# Shaping a minibinder against a phage tail protein

The starting design is an 83-residue minibinder that lays its third strand alongside a strand of its target, a phage tail protein from Bacillales. All structures and binding effects here are computed, not measured.

Target: MNMAVIGTYGPLVFQVSSDKIQTIADVERDNKERWHNHELDGLKPVPEYIGPGLDEMSFTIEFSAFLGVNPLNEMDRLVRMSRNGEKHPLVIGGKGFGFKKWYIESVGQTIEEIDNKGRILTVKSKVKLVEDPW

Starting design: SKVKIRIRVADPNVLDMITRIIDRIRSHRKGSNKKSKIKVEITDTRDHVDYTIRFGKEREFDEELEKELREIGDDMEVEVEDN

Computed backbone of the complex, before any changes:
């Protein structure tokens, strides 16, 4: 009955409960700054700070039939979110990453367990997000 | 030996294609002792999604299976590495 919600990315909920386990791993953030180098003949260039770039986030999520999740449905949901250009806040551990939203740049889906009837049992999905500051 | 299969598609039915590929590879048996580790990589260019299918054990792979898989995949490359 009780569940622990670890975080969200829109309709994608990271949770642990008696009926469903869907958690994230390998969370990475890459902060970007933009610079331009002005070339000088025979000398080191002059760097000029242009401004902040768009940050990137990535995480891996496991969809497992053994953990109360339908892997095919969740694979399909991620693709639809990406195709539709959905932008959502990312919340992990009760903390959001500011007021900004993130869009899906790419998804990599690895099918790791298949049963003896050909049904997909376990998928690991790596999701790459890019900041939308507007 | 290792067999890597690469498929490029722009088709909304990629999940159906994946299940058909799995079924054909899983069911293909000729009684050969020569087996390969098969890896299938699919790039969905419409939705910008990459799929990797890993089979847990080595399986038979021959020209008949390759022909069947080419009927499923549109733009397929097959690499075979013999050791």

Binder residues Asp50, Thr52 and Arg54 form backbone hydrogen bonds with the target's Val107, Gln109 and Ile111. The binder's first helix rests against target Asp76, Ile114 and the loop beyond Ile114, while a binder loop faces target Arg83. Substitutions are always in the binder, and each variant is compared with the best design so far.

## 1. Asp50Gly

Does this strand position need a side chain?

Prediction: Computed binding goes down. Glycine keeps the backbone bonds to target Val107 and Gln109, but neighbouring Val49 loses its packing against both, suggesting a disturbed strand.

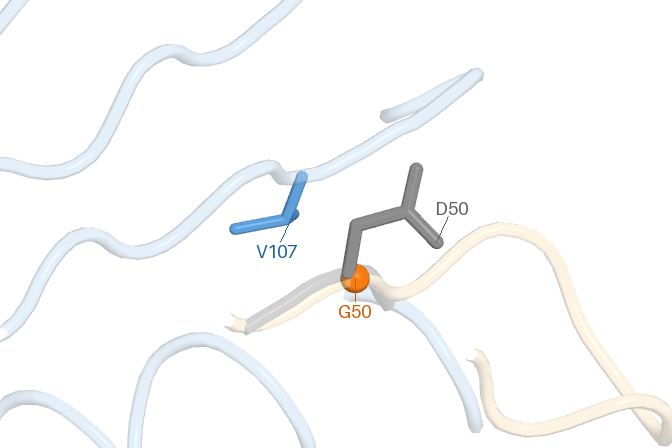
Asp50Gly near Val107, with the old side chain gray, the new one orange and target residues blue. Dashes in these pictures mark polar contacts in a single prediction; the text follows the consensus of the predictions, so the two can differ.

## 2. Val49Ile

What does an extra methyl group do on this strand?

Prediction: Computed binding is about the same. Isoleucine still meets the target's hydrophobic Val79 and Val107, though no longer Gln109. Valine stays.

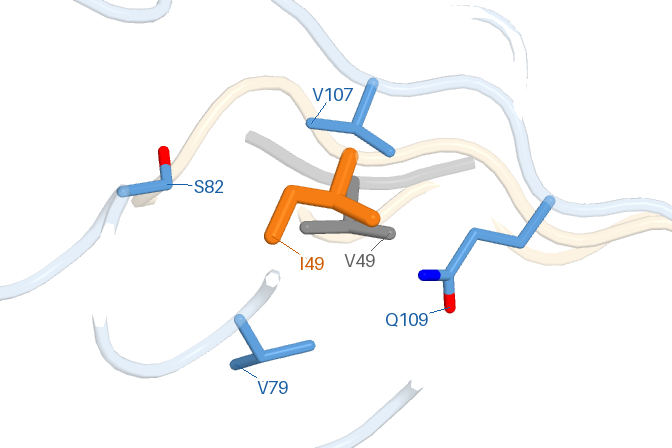
Val49Ile beside target Val79, Ser82, Val107 and Gln109.

## 3. Ile22Phe

How does an aromatic ring fare in the first helix?

Prediction: The predicted loss is large. Isoleucine nestles against target Ile114, Gly118 and Ile120, whereas the variant cannot be placed reliably. The ring is probably too bulky.

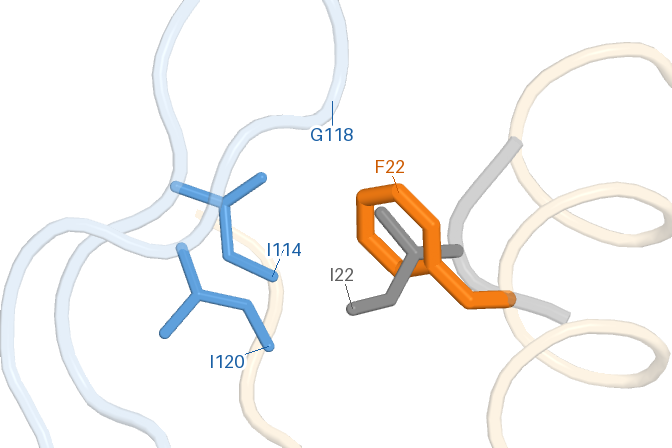
Ile22Phe beside target Ile114, Gly118 and Ile120.

## 4. Arg46Tyr

What happens when this loop arginine becomes tyrosine?

Prediction: Computed binding goes up. Arg46 puts a positive charge near the target's positive Arg83; tyrosine lies against that residue instead, plausibly replacing repulsion with packing. Tyr46 is carried forward.

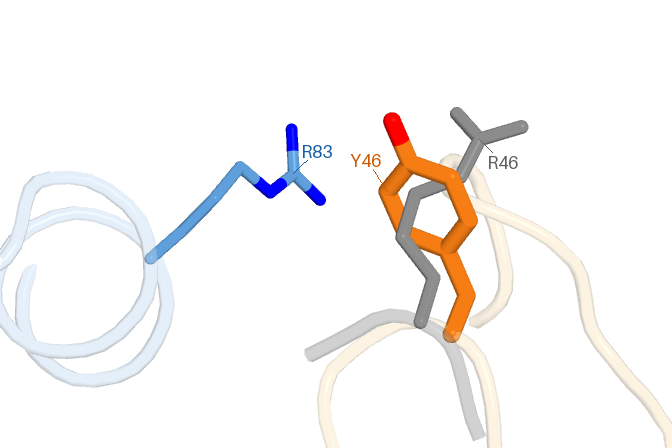
Arg46Tyr beside target Arg83.

## 5. Ile53Val

Does one carbon matter at this strand position?

Prediction: The variant shows a predicted loss. Both side chains touch target Ile111, but the shorter valine may cover it less fully.

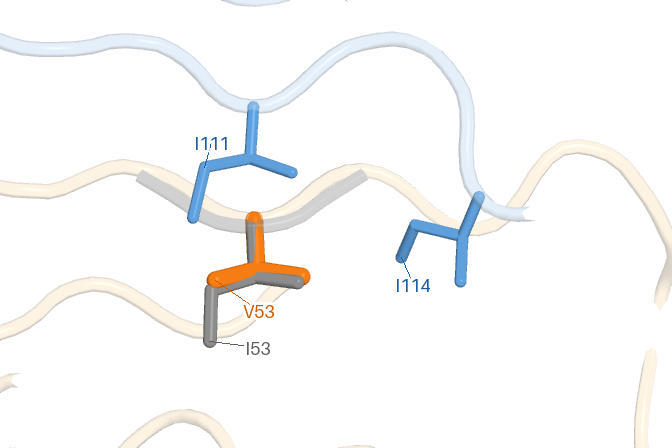
Ile53Val beside target Ile111 and Ile114.

## 6. Tyr51Asp/Arg54Lys

How does the strand respond to an acid and a different base?

Prediction: Computed binding falls steeply. Tyr51 lies against target Met75 and Gln109, and Arg54 against Thr110; the variant has no dependable binding arrangement. Placing a charge beside methionine may be costly, but the substitutions are not tested separately.

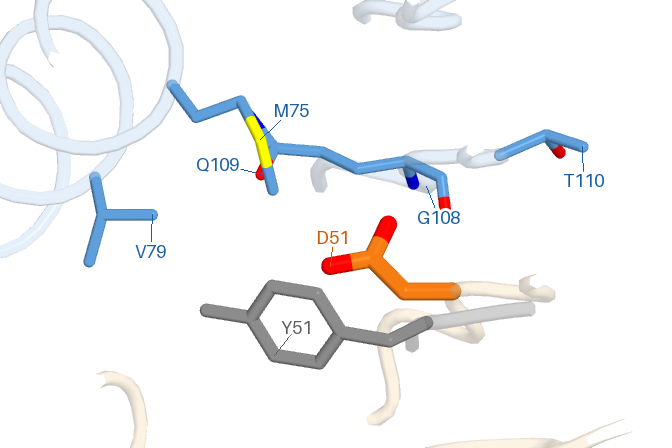
Tyr51Asp, laid onto the earlier design's pose, with target Met75, Val79, Gly108, Gln109 and Thr110.

## 7. Leu15Ile/Arg54Ala

What comes of reshaping a helix residue while shortening a strand residue?

Prediction: Together they bring a predicted loss. Ile15 keeps target Met75 and Asp76 and adds Leu72. Ala54 keeps the backbone bond to Ile111 but gives up contact with Thr110. Either could be responsible.

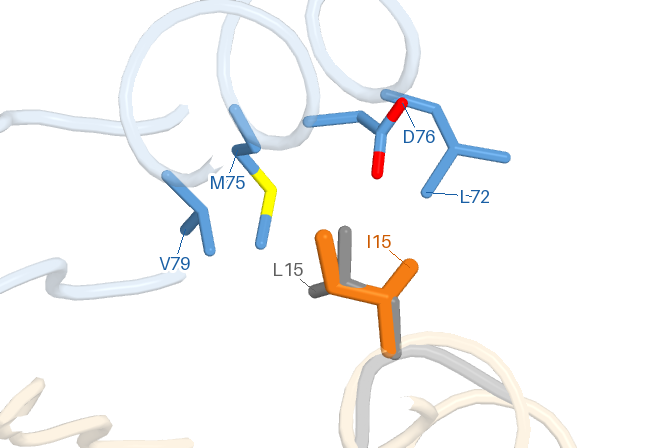
Leu15Ile beside target Leu72, Met75, Asp76 and Val79.

## 8. Val49Ile

How does this substitution behave with Tyr46 present?

Prediction: Computed binding hardly moves. Both residues touch target Val79 and Val107, while binder Asp47 loses touch with Val79. Valine remains.

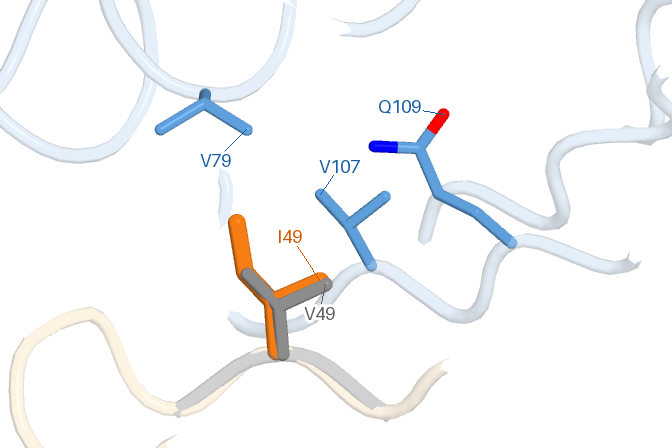
Val49Ile beside target Val79, Val107 and Gln109.

## 9. Leu15Arg/Tyr51Arg

What do arginines do at the positions facing target Met75?

Prediction: A large predicted loss follows. Arg15 forms a salt bridge with target Asp76 and a hydrogen bond to Asn73, and Arg51 bonds to Gln109. However, the backbone bonds from binder Pro12 to Arg83 and from Asp50 to Val107 disappear. The new polar contacts apparently cannot make up for the disruption.

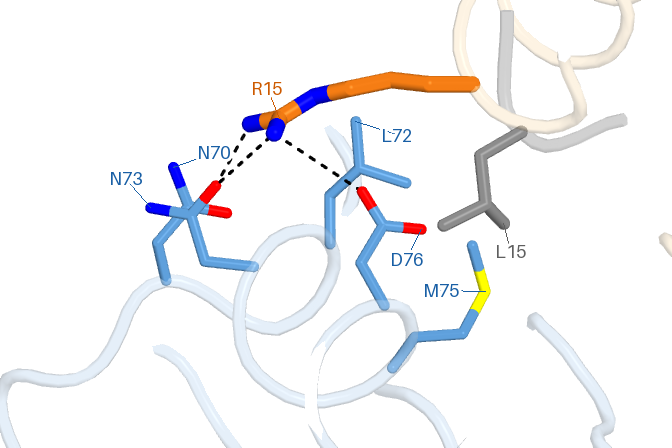
Leu15Arg beside target Asn70, Leu72, Asn73, Met75 and Asp76.

## 10. Ile18Val

Does size matter at this helix position?

Prediction: Computed binding is essentially unchanged. Either side chain only grazes target Ile111, so little seems to be at stake. Isoleucine stays.

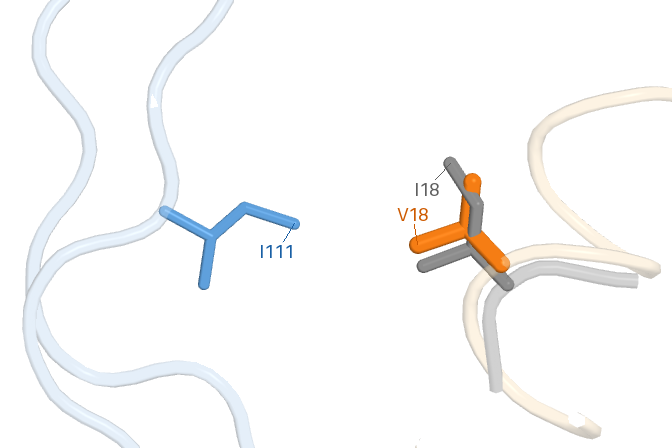
Ile18Val near target Ile111.

## 11. Pro12Asn

What if this loop proline becomes a flexible, polar residue?

Prediction: Computed binding drops. Proline's backbone bonds to target Arg83, whereas asparagine finds no lasting partner. Binder Val49 and Asp50 also lose hold of Val107, so proline may steady the wider interface.

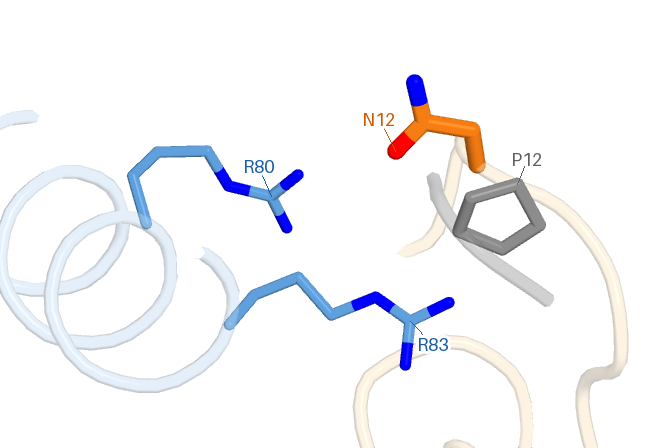
Pro12Asn near target Arg80 and Arg83.

## 12. Asp50Ala

Can alanine stand in for aspartate on the strand?

Prediction: The result is a predicted loss. As with glycine, the backbone bonds to target Val107 and Gln109 survive. The contacts do not explain the preference for aspartate.

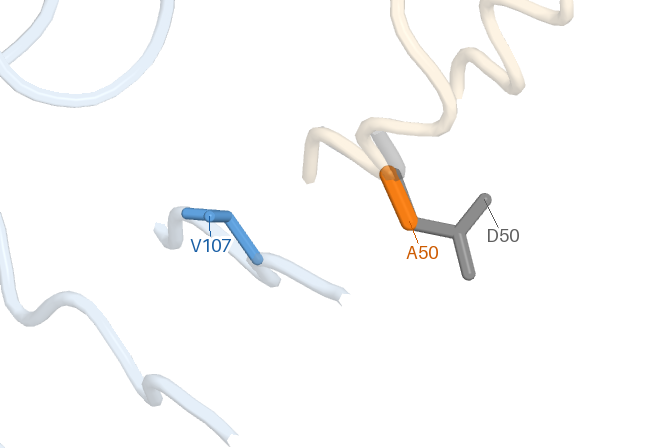
Asp50Ala near target Val107.

## 13. Thr52Asn

Are these small polar residues interchangeable?

Prediction: Computed binding declines. Both make backbone bonds to target Gln109 and Ile111 and touch Thr110. The cause may be conformational, since threonine's beta-branched side chain generally suits strands better.

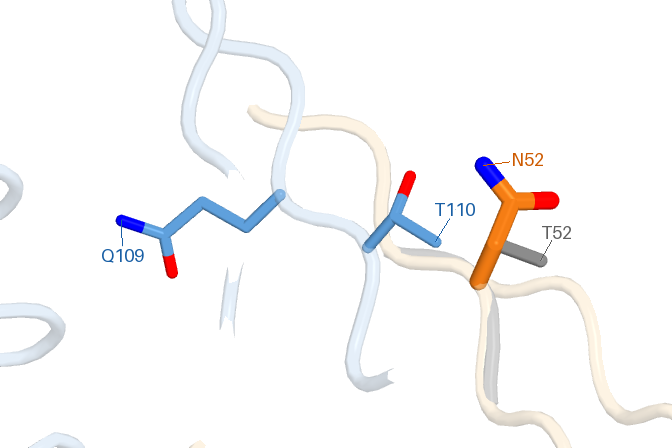
Thr52Asn beside target Gln109 and Thr110.

## 14. Arg26Glu

What does reversing this helix charge do?

Prediction: It yields a predicted gain. Arginine bonds to the backbone of target Asn116 but lies against positive Lys117. Glutamate rests on Gly118 instead, and binder Thr19 now reaches Leu72. Relief of repulsion may outweigh the lost bond. Glu26 is kept.

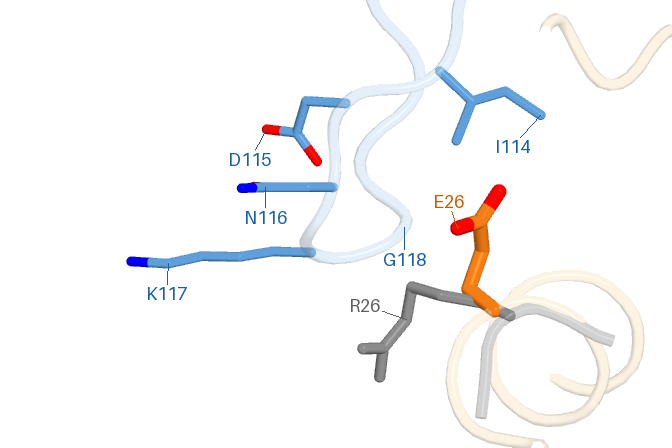
Arg26Glu beside target Ile114, Asp115, Asn116, Lys117 and Gly118.

## 15. Leu15Val

How does a smaller hydrophobic residue fare against the target's helix?

Prediction: Computed binding goes down. Valine still touches target Leu72, Met75 and Asp76, but binder Thr19 loses Leu72. Leucine probably fills the space better and is also more at home in a helix.

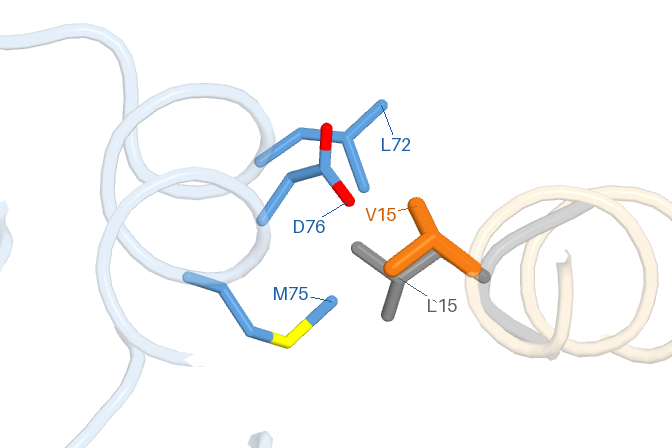
Leu15Val beside target Leu72, Met75 and Asp76.

## 16. Glu26Asp/Asp47Arg

What follows from shortening one acid and making another basic?

Prediction: The predicted loss is severe. The variant has no trustworthy placement. Glu26 had rested on target Gly118, and Asp47 had formed a salt bridge with Arg83. Arg47 would oppose that positive charge, a likely cause, though Asp26 may contribute.

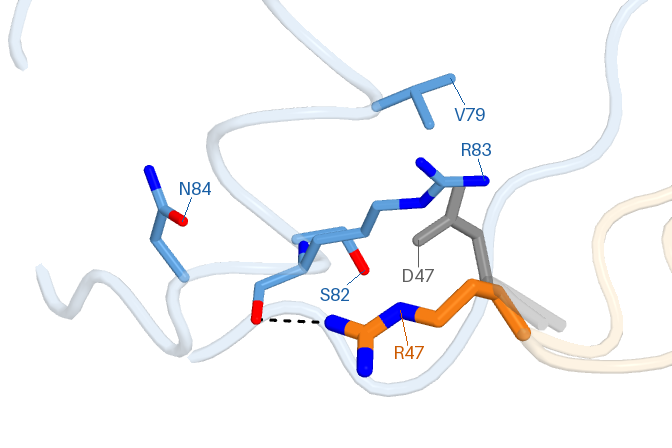
Asp47Arg beside target Val79, Ser82, Arg83 and Asn84.

## 17. Val49Ile/Gly56Lys

What happens when isoleucine is paired with a lysine just past the strand?

Prediction: Computed binding rises. Val49 here touches only target Val107, and isoleucine adds Val79, which binder Asp47 gives up. Gly56 has no consistent contact, whereas lysine forms a salt bridge with target Glu113. Val49Ile alone made little difference in earlier designs, which points toward the lysine, but Gly56Lys is never tested alone. Both are carried forward.

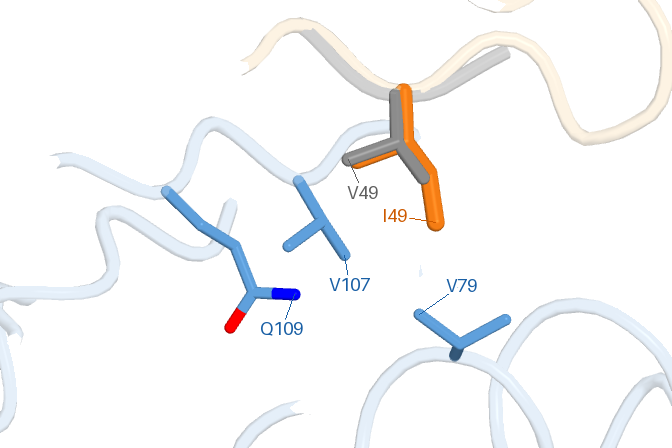
Val49Ile beside target Val79, Val107 and Gln109.

## 18. Pro12Met

How does a long hydrophobic side chain do in this loop?

Prediction: There is a predicted loss. Methionine keeps the backbone bond to target Arg83 and adds packing against it, so contacts alone give no explanation. With asparagine also faring worse, proline's rigidity may be what counts.

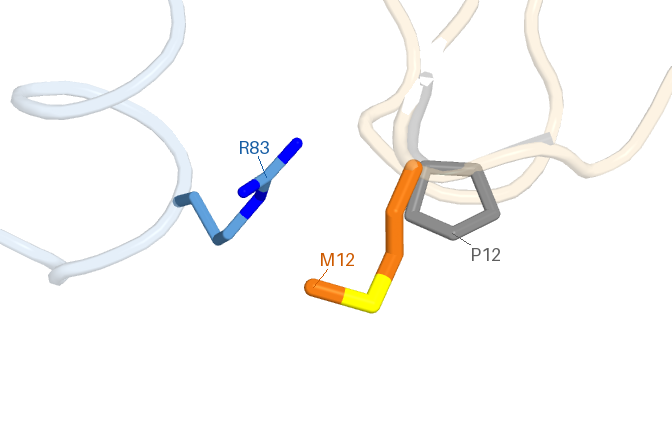
Pro12Met beside target Arg83.

## What this target wants from a binder

The best design overall is variant 17, carrying Arg26Glu/Arg46Tyr/Val49Ile/Gly56Lys. Its predicted binding is far better than the starting design's, and its interface is modelled with confidence.

Final design: SKVKIRIRVADPNVLDMITRIIDRIESHRKGSNKKSKIKVEITDTYDHIDYTIRFKKEREFDEELEKELREIGDDMEVEVEDN

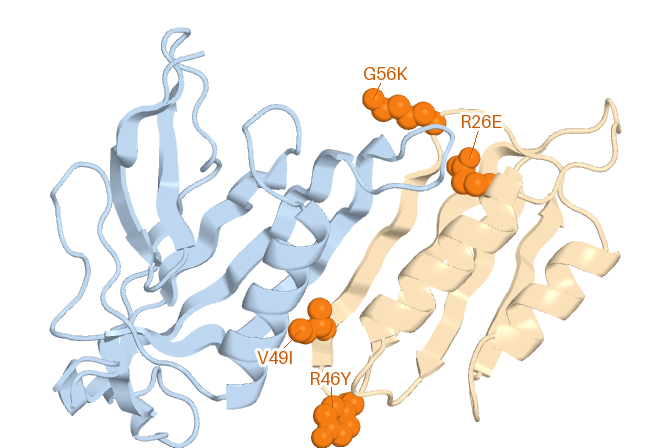
The final complex, with the target pale blue, the binder pale orange and side chains that differ from the start as orange spheres.

The predictions favor a binder strand paired with target Val107, Gln109 and Ile111, keeping Asp50 and Thr52 even though their replacements make the same backbone bonds. Around it, they favor well-fitted hydrophobic side chains: Leu15 and Tyr51 against target Met75, Ile22 against Ile114 and Ile120, and Ile53 against Ile111. Positions 18 and 49 accept valine or isoleucine.

At the edges, they favor residues that suit the target's charges: Tyr46 and acidic Asp47 by target Arg83, Glu26 by the loop bearing Lys117, and probably Lys56 opposite Glu113. Rigid Pro12 is preferred in its loop.

The predictions argue against positive charge facing Arg83 or Lys117, a bulky ring at position 22, and valine at 15 or 53. On the evidence of paired substitutions only, charged residues beside target Met75 are also best avoided.